Q: The target is a type II toxin-antitoxin system VapC family toxin from unclassified Okeania, and the binder is a minibinder of 91 residues.
Target sequence: MSKFVVDANVAIKWVIPEIQTELVLSLLNNQDNLLLVPDFFFPEIGNILWKRVRRGEMNITQAQLSLDTLKSVDIKVFPSEPLIKSALDIAYRINQAVYDCVYLSLAINHQCLMVKSIQN
Starting binder sequence: MAKNLSDEEIKEALKGLKSSEDWRKLKEEVTAGLSEEERKERLKAFSKATVDVAPKLAKEARIVDIDLDENGDVFNINFLGEDILKAVKKQ

In silico complex, binder last:
Amino acid sequence: MSKFVVDANVAIKWVIPEIQTELVLSLLNNQDNLLLVPDFFFPEIGNILWKRVRRGEMNITQAQLSLDTLKSVDIKVFPSEPLIKSALDIAYRINQAVYDCVYLSLAINHQCLMVKSIQN
Amino acid sequence: MAKNLSDEEIKEALKGLKSSEDWRKLKEEVTAGLSEEERKERLKAFSKATVDVAPKLAKEARIVDIDLDENGDVFNINFLGEDILKAVKKQ
Repeated sequence: MSKFVVDANVAIKWVIPEIQTELVLSLLNNQDNLLLVPDFFFPEIGNILWKRVRRGEMNITQAQLSLDTLKSVDIKVFPSEPLIKSALDIAYRINQAVYDCVYLSLAINHQCLMVKSIQN
Repeated sequence: MAKNLSDEEIKEALKGLKSSEDWRKLKEEVTAGLSEEERKERLKAFSKATVDVAPKLAKEARIVDIDLDENGDVFNINFLGEDILKAVKKQ
């Protein structure tokens, strides 16, 4: 069993067929993989889907279905509040947004890999 | 000219990595001079090997994150310093 922290952009590549890749599918379809995310992960997903709807790339029904599909995956959600002090320290050290550093803090705390993707 | 490494030889080389620059050098060594189609296939294999090995590196306190590009191939691998590990574990 392998643990991974995944960001919202990776998860979006799983649920939108035209941007899926073999690597993302192998990561998220493997039931032996345990996927870890902070509690703001799903609001981030919602915002990414909304932006695609706003750009005309999908309709609201498709966006809701994508969200349902992602919610069907066994994802472990962790509260972000206990991670915030370390995330702020990391953000200061590497000059990145605190939101990104919460994901990283979660991965370090669980001694597991973080997988990120270039924005969709 | 690309190095003719097997998948297992690539995985062994990846297990010894200490830096993002060494990862980039290995990537160039195994893909240089290939046709566009051959390069695509080699990058897919190299990305898979990287993902297969990276969790072990993360567990061995060589904290690592991976950036994927729009094709789903590994664009970069980042090694975190000991000071960052100390800051997180103090929490």
The structures here, and every change in binding, come from a computational model scoring predicted interfaces, not from measurement.

Q: Start with the binder's first strand, where Val64 packs against the target's Leu113, and Asp65 lies on Met114 and forms a salt bridge with Lys116. How would replacing Val64 to Pro and Asp65 to Val change the interaction with the target?

A: It is predicted to strengthen it, so this mutant becomes the baseline. Pro64 keeps Leu113 and gains a backbone hydrogen bond with Met114. Val65 gives up the salt bridge but touches the target's Leu104, Met114 and Lys116. Probably a nonpolar side chain suits Leu104 and Met114 better than a charged one, though the two replacements are not separated.

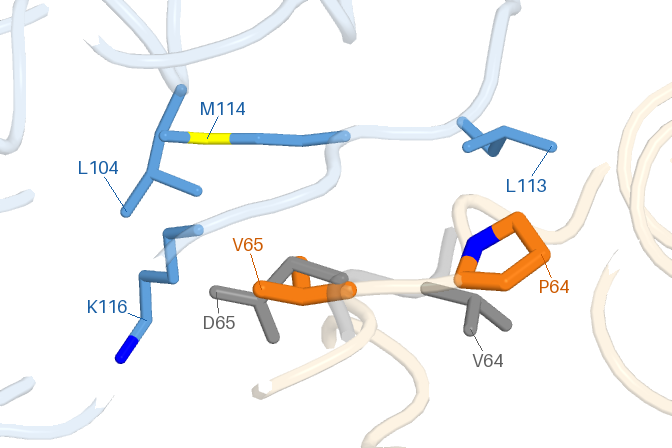
Val64 to Pro and Asp65 to Val, with old side chains gray, new ones orange, and the target's Leu104, Leu113, Met114 and Lys116 blue. Here and below, any dashes link polar atoms that lie close in one sampled model; the discussion ignores those that don't recur across predictions.

Q: Next come Ser6 to Thr, Lys44 to Tyr, Asp67 to Gln and Leu85 to Val. Ser6, in a loop, has no steady contact. Lys44, on the third helix, pairs with the target's Glu22; Asp67, on the first strand, pairs with Lys116 and touches Ile118; Leu85, on the last helix, packs on Ile108. Is this a worse binder than the baseline?

A: No, it is predicted to bind better, and all four replacements are kept. Tyr44 now lies on the target's Glu22 and Leu23, Gln67 still touches Lys116, and Val85 still meets Ile108. Two salt bridges are gone, so the gain may come partly from Tyr44's aromatic ring covering Leu23. No single replacement can claim the credit.

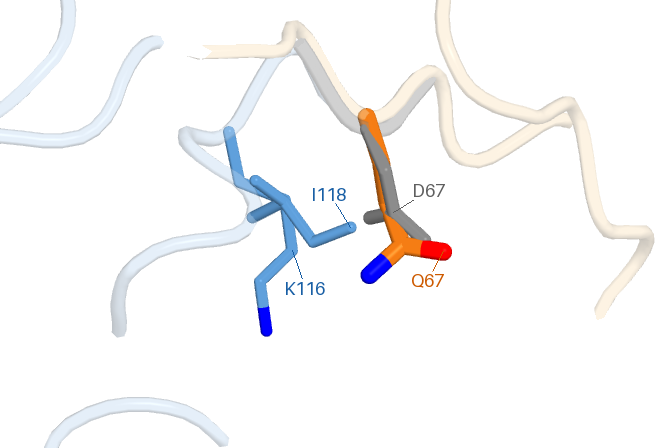
Asp67 to Gln, beside the target's Lys116 and Ile118.

Q: Now Pro55 to Met, Ile77 to Leu and Ile84 to Leu. Pro55, on the third helix, packs on the target's Ser2, Phe4 and Leu113. Ile77, on the second strand, has no steady contact, and Ile84, on the last helix, only grazes Ile90, Arg93, Ile94 and Ile108. Does this mutant gain or lose affinity?

A: It is predicted to gain affinity, and it becomes the baseline. Met55 keeps Phe4 and Leu113, while Leu84 settles more firmly on Ile90 and Arg93; Leu77 remains without steady contact. Better nonpolar contact at 84 is a plausible contributor, but the three replacements arrive together.

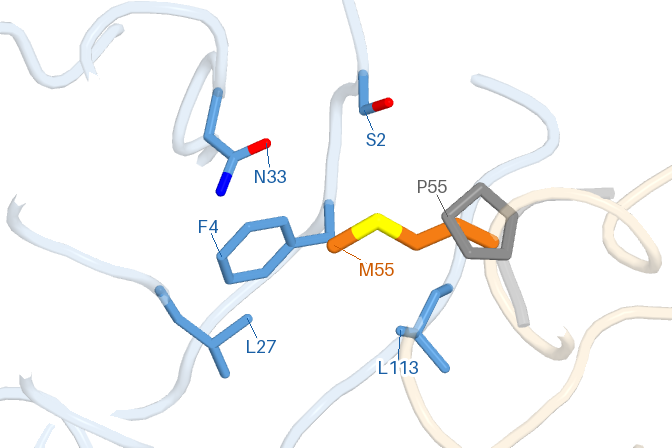
Pro55 to Met, near the target's Ser2, Phe4, Leu27, Asn33 and Leu113.

Q: Consider Glu60 to Arg, Leu68 to Met and Lys89 to Met. Glu60, in a loop, grazes the target's Gln111. Leu68, on the first strand, packs on Val10 and Val115 and shares backbone hydrogen bonds with Lys116 and Ile118. Lys89, on the last helix, packs on Ile108. Does this make a better or a worse binder?

A: A much worse one, by prediction, so the baseline stands. Met68 keeps its old contacts and adds the target's Leu23 and Val24, but Arg60 and Met89 have no steady contact. The lost touch on Ile108 may contribute; it hardly accounts for so large a drop.

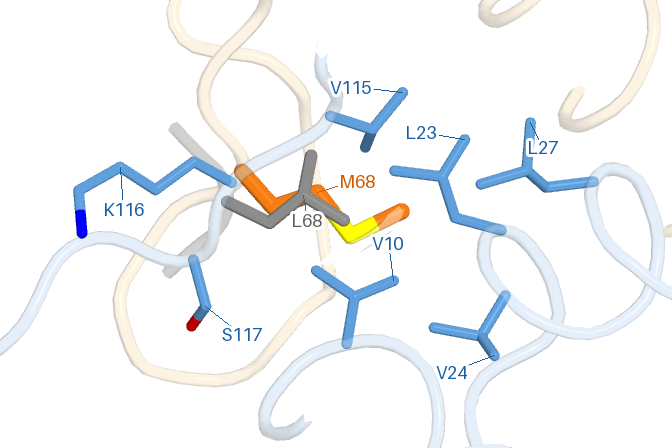
Leu68 to Met, near the target's Val10, Leu23, Val24, Leu27, Val115, Lys116 and Ser117.

Q: Take Ser20 to Pro, Tyr44 to Lys and Val65 to Glu. Ser20, on the second helix, touches nothing steadily. Tyr44 packs on the target's Glu22 and Leu23, and Val65 on Met114 and Lys116. Does the mutant still hold onto the target as well as before?

A: No, it is predicted to hold on less well, and the replacements are dropped. Lys44 forms a salt bridge with Glu22, and Glu65 forms one with Lys116 while also touching Leu104 and Met114. Pro20 has no steady contact. The added pairings evidently don't compensate, perhaps because charged side chains are poor partners for Leu23, Leu104 and Met114.

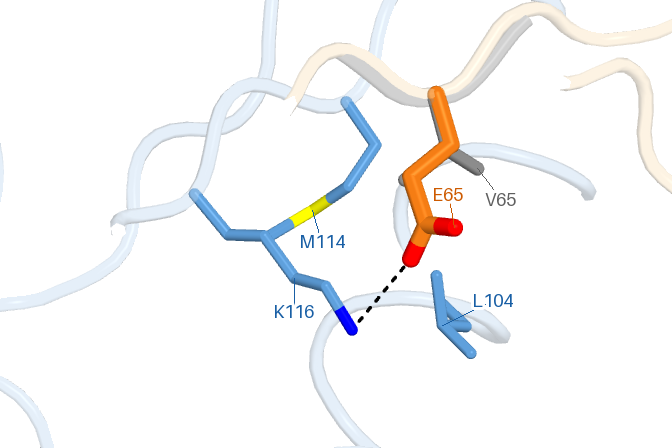
Val65 to Glu, beside the target's Leu104, Met114 and Lys116.

Q: How would Met55 to Ile, Asp69 to Glu and Lys89 to Arg change the interaction? Met55 packs on the target's Phe4 and Leu113, Asp69, in a loop, brushes Lys13 and Ile118, and Lys89 rests on Ile108.

A: They are predicted to weaken it greatly, so the baseline is unchanged. The model finds no placement it trusts, which leaves no new contacts to read. Ile55 is shorter than methionine and may reach Phe4 less well, but the other two changes are mild, and the size of the loss stays unexplained.

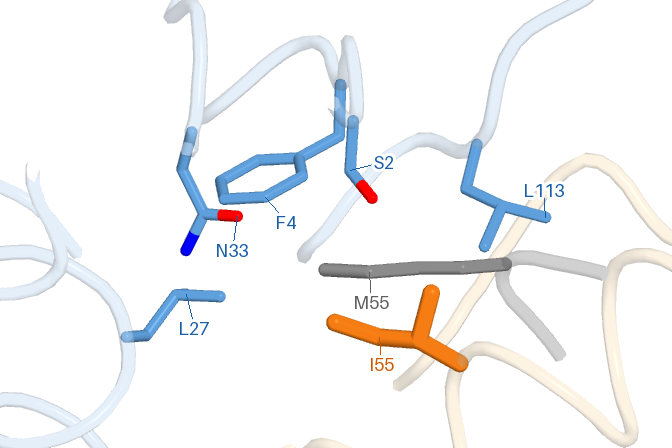
Met55 to Ile, near the target's Ser2, Phe4, Leu27, Asn33 and Leu113.

Q: Now Lys48 to Glu, Ala58 to Pro and Phe75 to Met. Lys48, on the third helix, packs on the target's Leu23; Ala58, in the loop after it, on Cys112; Phe75, on the second strand, on Ile118. Is this a worse binder than the baseline?

A: No, it is predicted to bind better, and all three replacements carry forward. Glu48 only skims Leu23, Pro58 has no steady contact, and Met75 keeps Ile118. Meanwhile the binder's unchanged Lys59 picks up Gln111, Cys112 and Leu113. Those new contacts next to Pro58 may explain the gain, though the proline's own part is not isolated.

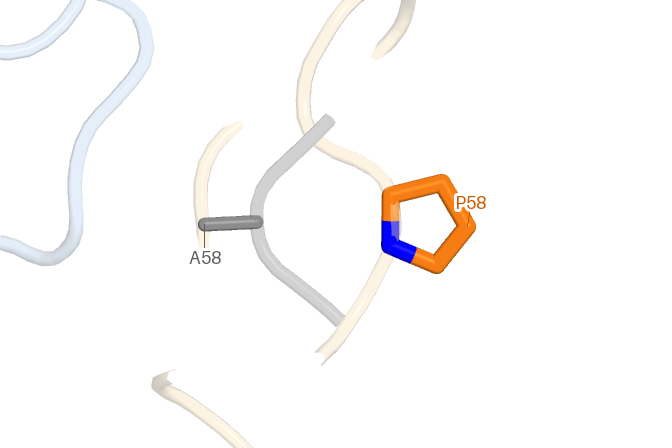
Ala58 to Pro, with the old binder laid onto the new pose; no target residue is close enough to be drawn.

Q: Try Lys59 to Leu, Val65 to Leu and Met75 to Lys. Lys59 touches the target's Gln111, Cys112 and Leu113, Val65 packs on Met114 and Lys116, and Met75 on Ile118. Does this mutant gain or lose affinity?

A: It is predicted to lose a great deal, so the baseline stays. Leu59 misses Leu113 but keeps Gln111 and Cys112, and Leu65 and Lys75 keep their predecessors' contacts. A charged lysine is probably a poorer match than methionine for Ile118, yet the contact list alone does not explain a fall this large.

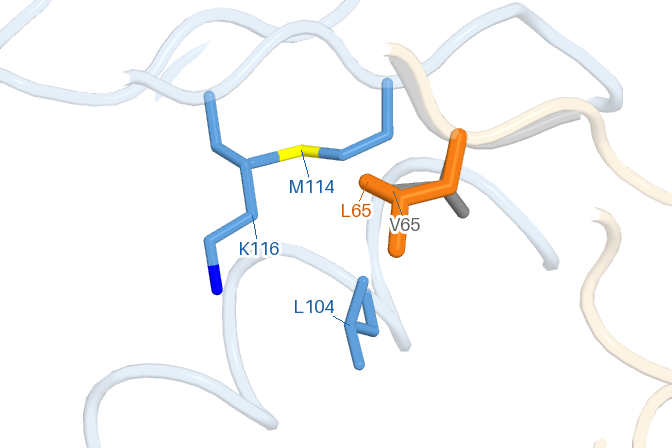
Val65 to Leu, beside the target's Leu104, Met114 and Lys116.

Q: Next, Pro64 to Gly, Ile66 to Gly, Gln67 to His and Gln91 to Ala. On the first strand, Pro64 and Ile66 pack on the target's Leu113 and share backbone hydrogen bonds, both with Met114 and Ile66 also with Lys116. Gln67 touches Lys116 and Ile118, and Gln91, at the chain's end, brushes Ser86. A better or a worse binder?

A: A far worse one is expected, and nothing is kept. The model can't place this mutant with confidence, so its contacts are unknown. The two glycines have no side chains to cover Leu113, which is a likely part of the problem.

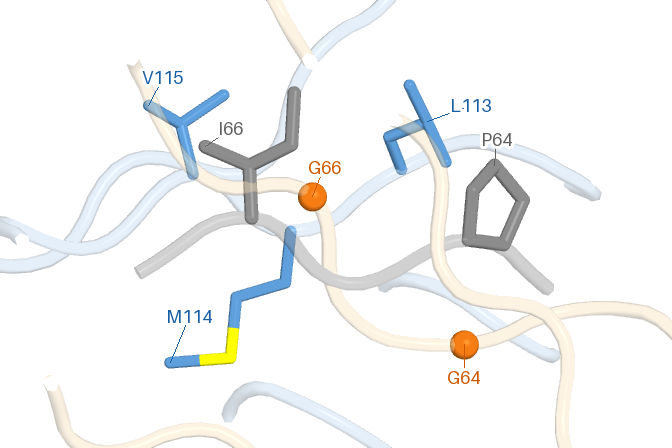
Pro64 to Gly and Ile66 to Gly, near the target's Leu113, Met114 and Val115.

Q: And Val65 to His, Ile66 to Leu and Leu68 to Asn? Val65 packs on the target's Met114 and Lys116. Ile66 packs on Leu113, with backbone hydrogen bonds to Met114 and Lys116. Leu68 packs on Val115 and Ser117, with backbone bonds to Lys116 and Ile118. Does it hold onto the target as well as before?

A: No, much less well by prediction; the baseline remains. No reliable pose emerges. Polar asparagine is probably a poor substitute for leucine against Val115, but the three replacements can't be told apart.

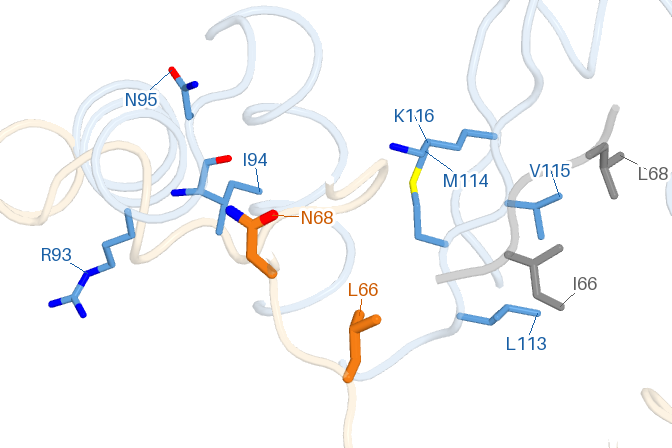
Ile66 to Leu and Leu68 to Asn, laid onto the earlier design's pose, with the target's Arg93, Ile94, Asn95, Leu113, Met114, Val115 and Lys116.

Q: How would Ile63 to Val, Pro64 to Leu and Ile66 to Val change the interaction? Ile63 packs on the target's Ile108 and Gln111; Pro64 and Ile66 both cover Leu113 and bond through their backbones, as before.

A: They are predicted to weaken it, though less drastically than the last few mutants, and they are not kept. Val63 loses Gln111, and Leu64 loses Leu113 but keeps its backbone bond to Met114. Val66 keeps its contacts and adds Val115. The binder's Leu80 also lets go of Ile108. Reduced nonpolar contact, partly from the smaller Val63, is the likely cause.

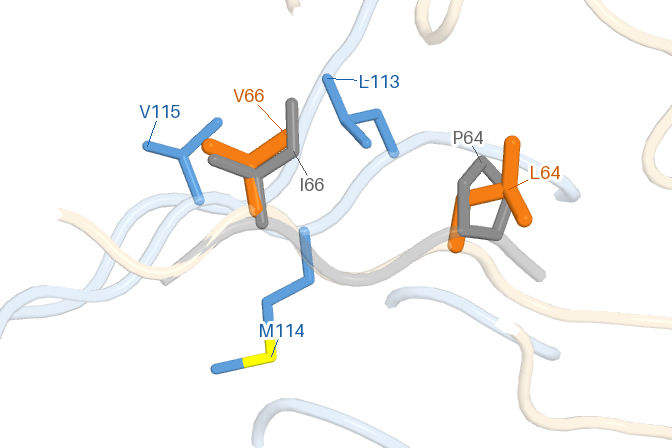
Pro64 to Leu and Ile66 to Val, near the target's Leu113, Met114 and Val115.

Q: Now for the helices: Tyr44 to Asn, Ser47 to Tyr, Ala54 to Val and Ala87 to Tyr. Tyr44 packs on the target's Glu22 and Leu23, Ser47 grazes Leu23, Ala54 packs on Leu113, and Ala87 grazes Asp89 and Arg93. Is this a worse binder than the baseline?

A: Yes, it is predicted to bind far worse, and the baseline holds. The model reaches no dependable pose. Three of the four replacements add bulk, which may crowd a close-fitting surface, while Asn44 gives up an aromatic ring.

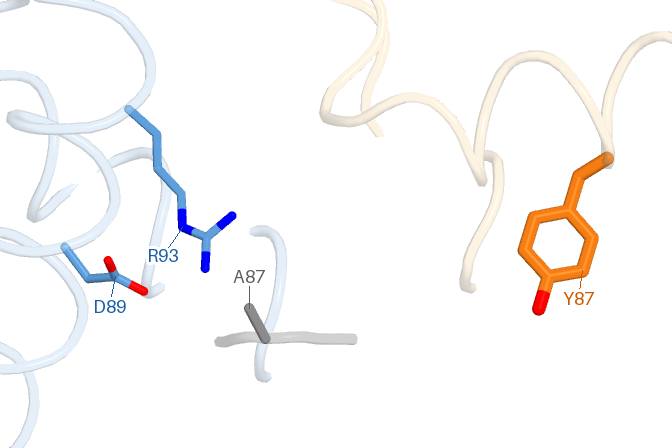
Ala87 to Tyr, laid onto the earlier design's pose, beside the target's Asp89 and Arg93.

Q: Take Tyr44 to Met, Glu60 to Val, Ile63 to Val and Val65 to Lys. Tyr44 covers the target's Glu22 and Leu23, Glu60 brushes Gln111, Ile63 packs on Ile108 and Gln111, and Val65 on Met114 and Lys116. Does affinity rise or fall?

A: It is predicted to fall sharply, so none of these is kept. Again there is no trustworthy pose. Lys65 would bring a positive charge to where Val65 met the target's own Lys116, and repulsion there is a reasonable suspicion.

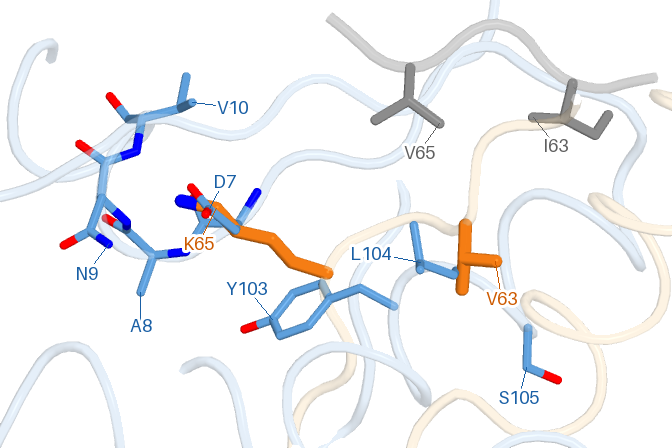
Ile63 to Val and Val65 to Lys, laid onto the earlier design's pose, with the target's Asp7, Ala8, Asn9, Val10, Tyr103, Leu104 and Ser105.

Q: What about large aromatics: Pro64 to Trp, Gln67 to Phe and Leu84 to Trp? Pro64 packs on the target's Leu113 and bonds with Met114 through its backbone, Gln67 touches Lys116 and Ile118, and Leu84 packs on Ile90 and Arg93. A better or a worse binder?

A: A much worse one, according to the prediction, and the baseline stays. The interface can't be modelled with confidence. All three side chains are bigger than those they replace, so crowding is likely, though which one matters most is unknown.

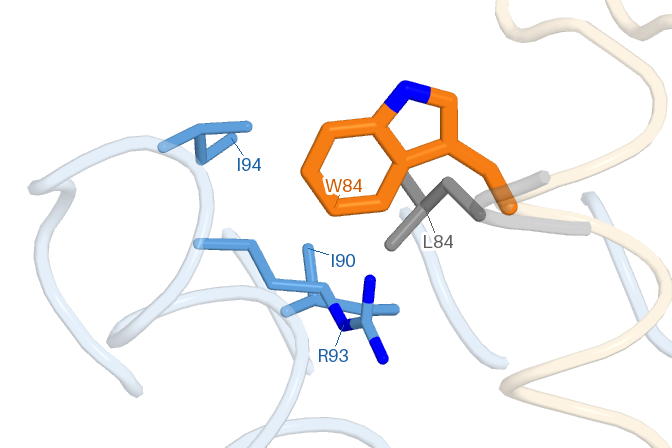
Leu84 to Trp, near the target's Ile90, Arg93 and Ile94.

Q: Then Ile63 to Tyr and Gly72 to Leu. Ile63 packs on the target's Ile108 and Gln111, while Gly72, in a loop, grazes Thr21 and Leu23. Does this mutant hold on as well as before?

A: No, it is predicted to hold on far less well, and it is set aside. Yet the contacts look richer: Tyr63's side chain hydrogen-bonds to the backbone of Ala107 and Cys112 and packs on Ala107, Ile108 and Gln111, and Leu72 reaches Lys13, Thr21 and Val24. The contacts don't explain this result.

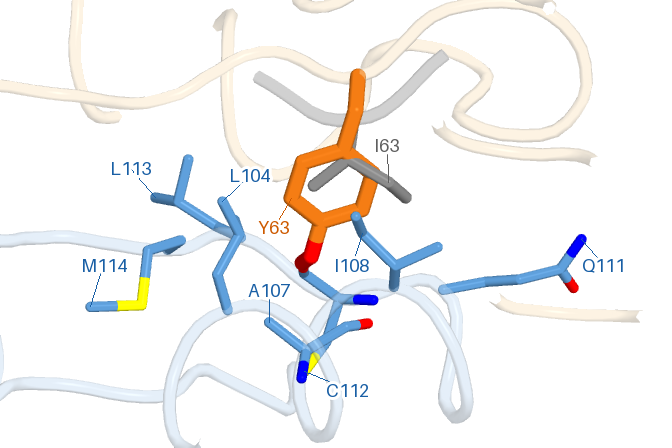
Ile63 to Tyr, near the target's Leu104, Ala107, Ile108, Gln111, Cys112, Leu113 and Met114.

Q: How would Gln67 to Tyr, Val85 to Phe and Lys89 to Leu change things? Gln67 touches the target's Lys116 and Ile118, and Val85 and Lys89 both pack on Ile108.

A: They are predicted to weaken binding greatly; the baseline is untouched. Tyr67 loses Ile118, Leu89 loses its steady contact, and the binder's Lys59 loses Leu113. Phe85 keeps Ile108 and adds Gln111. The losses probably outweigh that one gain.

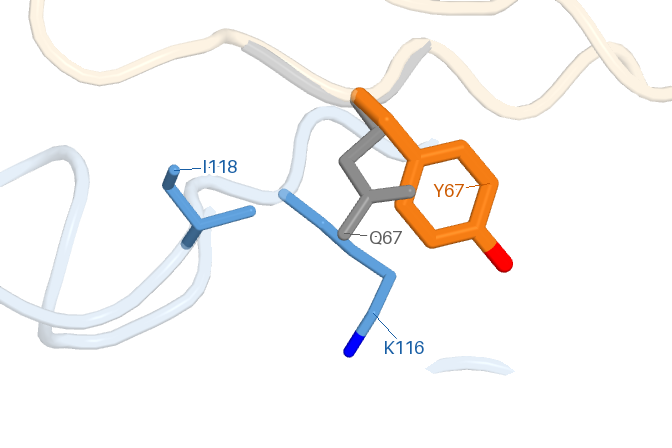
Gln67 to Tyr, beside the target's Lys116 and Ile118.

Q: Next, Gln67 to Asp, Asp69 to Trp and Val88 to Ile. Gln67 touches the target's Lys116 and Ile118, Asp69 grazes Lys13, Ser117 and Ile118, and Val88, on the last helix, packs on Ser86, Ile90 and Ile108. Is this a worse binder than the baseline?

A: Yes, much worse by prediction, so nothing changes. The model offers no pose worth reading. Trp69 is far larger than aspartate and may not fit, but that is only a guess among three replacements.

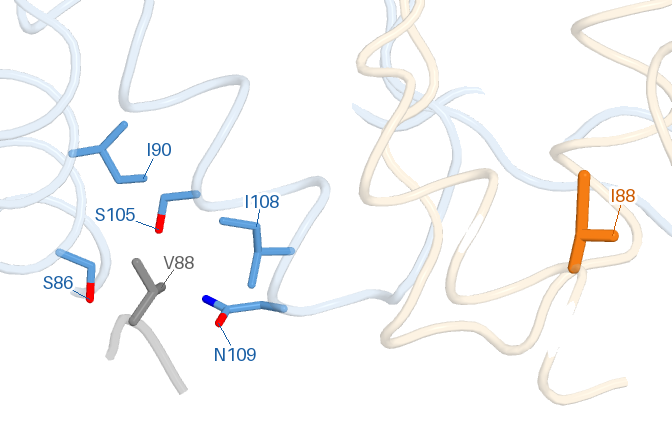
Val88 to Ile, laid onto the earlier design's pose, near the target's Ser86, Ile90, Ser105, Ile108 and Asn109.

Q: Last, Pro64 to Phe, Gln67 to Ser and Glu70 to Asp. Pro64 packs on the target's Leu113 and bonds with Met114 through its backbone, Gln67 touches Lys116 and Ile118, and Glu70, in a loop, skims Lys13 and Ile118. Does affinity go up or down?

A: Far down, by prediction, and the baseline stands. Phe64 keeps the backbone bond but loses Leu113, the shorter Ser67 loses Lys116, and Leu80 drops Ile108. Asp70 still makes only slight contacts. The lost packing is the likeliest reason.

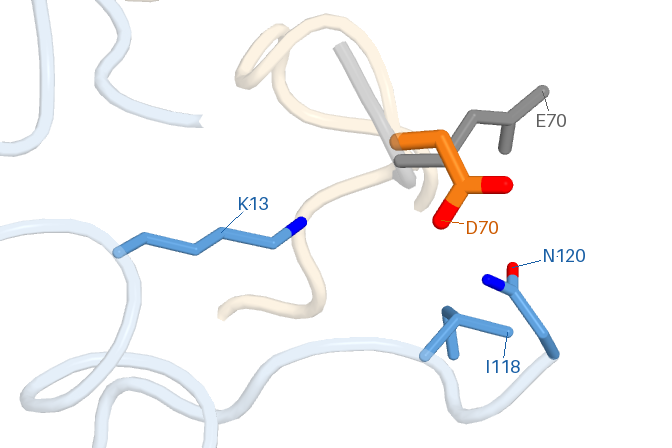
Glu70 to Asp, near the target's Lys13, Ile118 and Asn120.

Q: Which design is best overall?

A: The mutant that added Glu48, Pro58 and Met75, on top of the two earlier sets of kept replacements. It is predicted to bind far better than the start.
Final binder sequence: MAKNLTDEEIKEALKGLKSSEDWRKLKEEVTAGLSEEERKERLYAFSEATVDVAMKLPKEARIPVIQLDENGDVMNLNFLGEDLVKAVKKQ

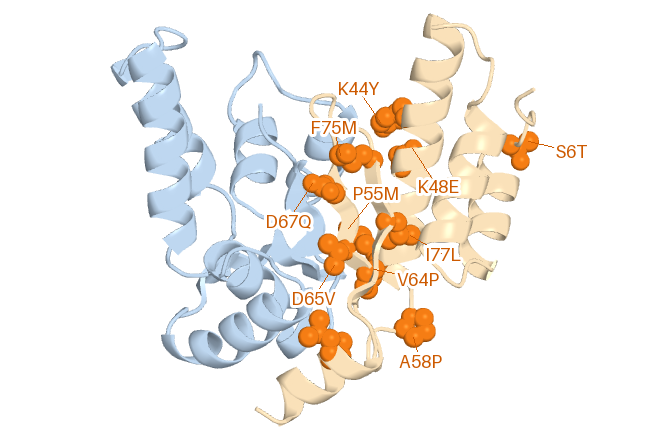
The whole final complex, target pale blue and binder pale orange, with side chains that differ from the start as orange spheres.

Q: So what does this target want from a binder?

A: The predictions favor a snug, mostly nonpolar surface built around the first strand. There, Ile63 meets the target's Ile108 and Gln111, Pro64 and Ile66 cover Leu113, and Leu68 covers Val115, while backbone hydrogen bonds tie the strand to Met114, Lys116 and Ile118. Position 65 favors compact, nonpolar valine: Glu, Lys, His and even Leu all appear in losing mutants. Position 67 favors neutral, polar Gln beside Lys116 and Ile118.

On the third helix, Tyr44 suits Glu22 and Leu23, Val51 packs on Leu23 and Leu27, the small Ala54 fits Leu113, and Met55 reaches Phe4. On the last helix, Leu84, Val85 and Val88 supply nonpolar contact with Ile90 and Ile108, and Lys89 is best left alone, since Met, Arg and Leu there all came with large losses.

What to avoid is charge at 65, even when it gains a salt bridge, glycine at 64 and 66, and large aromatics at 64, 67, 84 and 85. Extra contacts are no guarantee either, as Tyr63 shows. Since every mutant combined replacements, these are leanings about positions, not proven effects of single residues.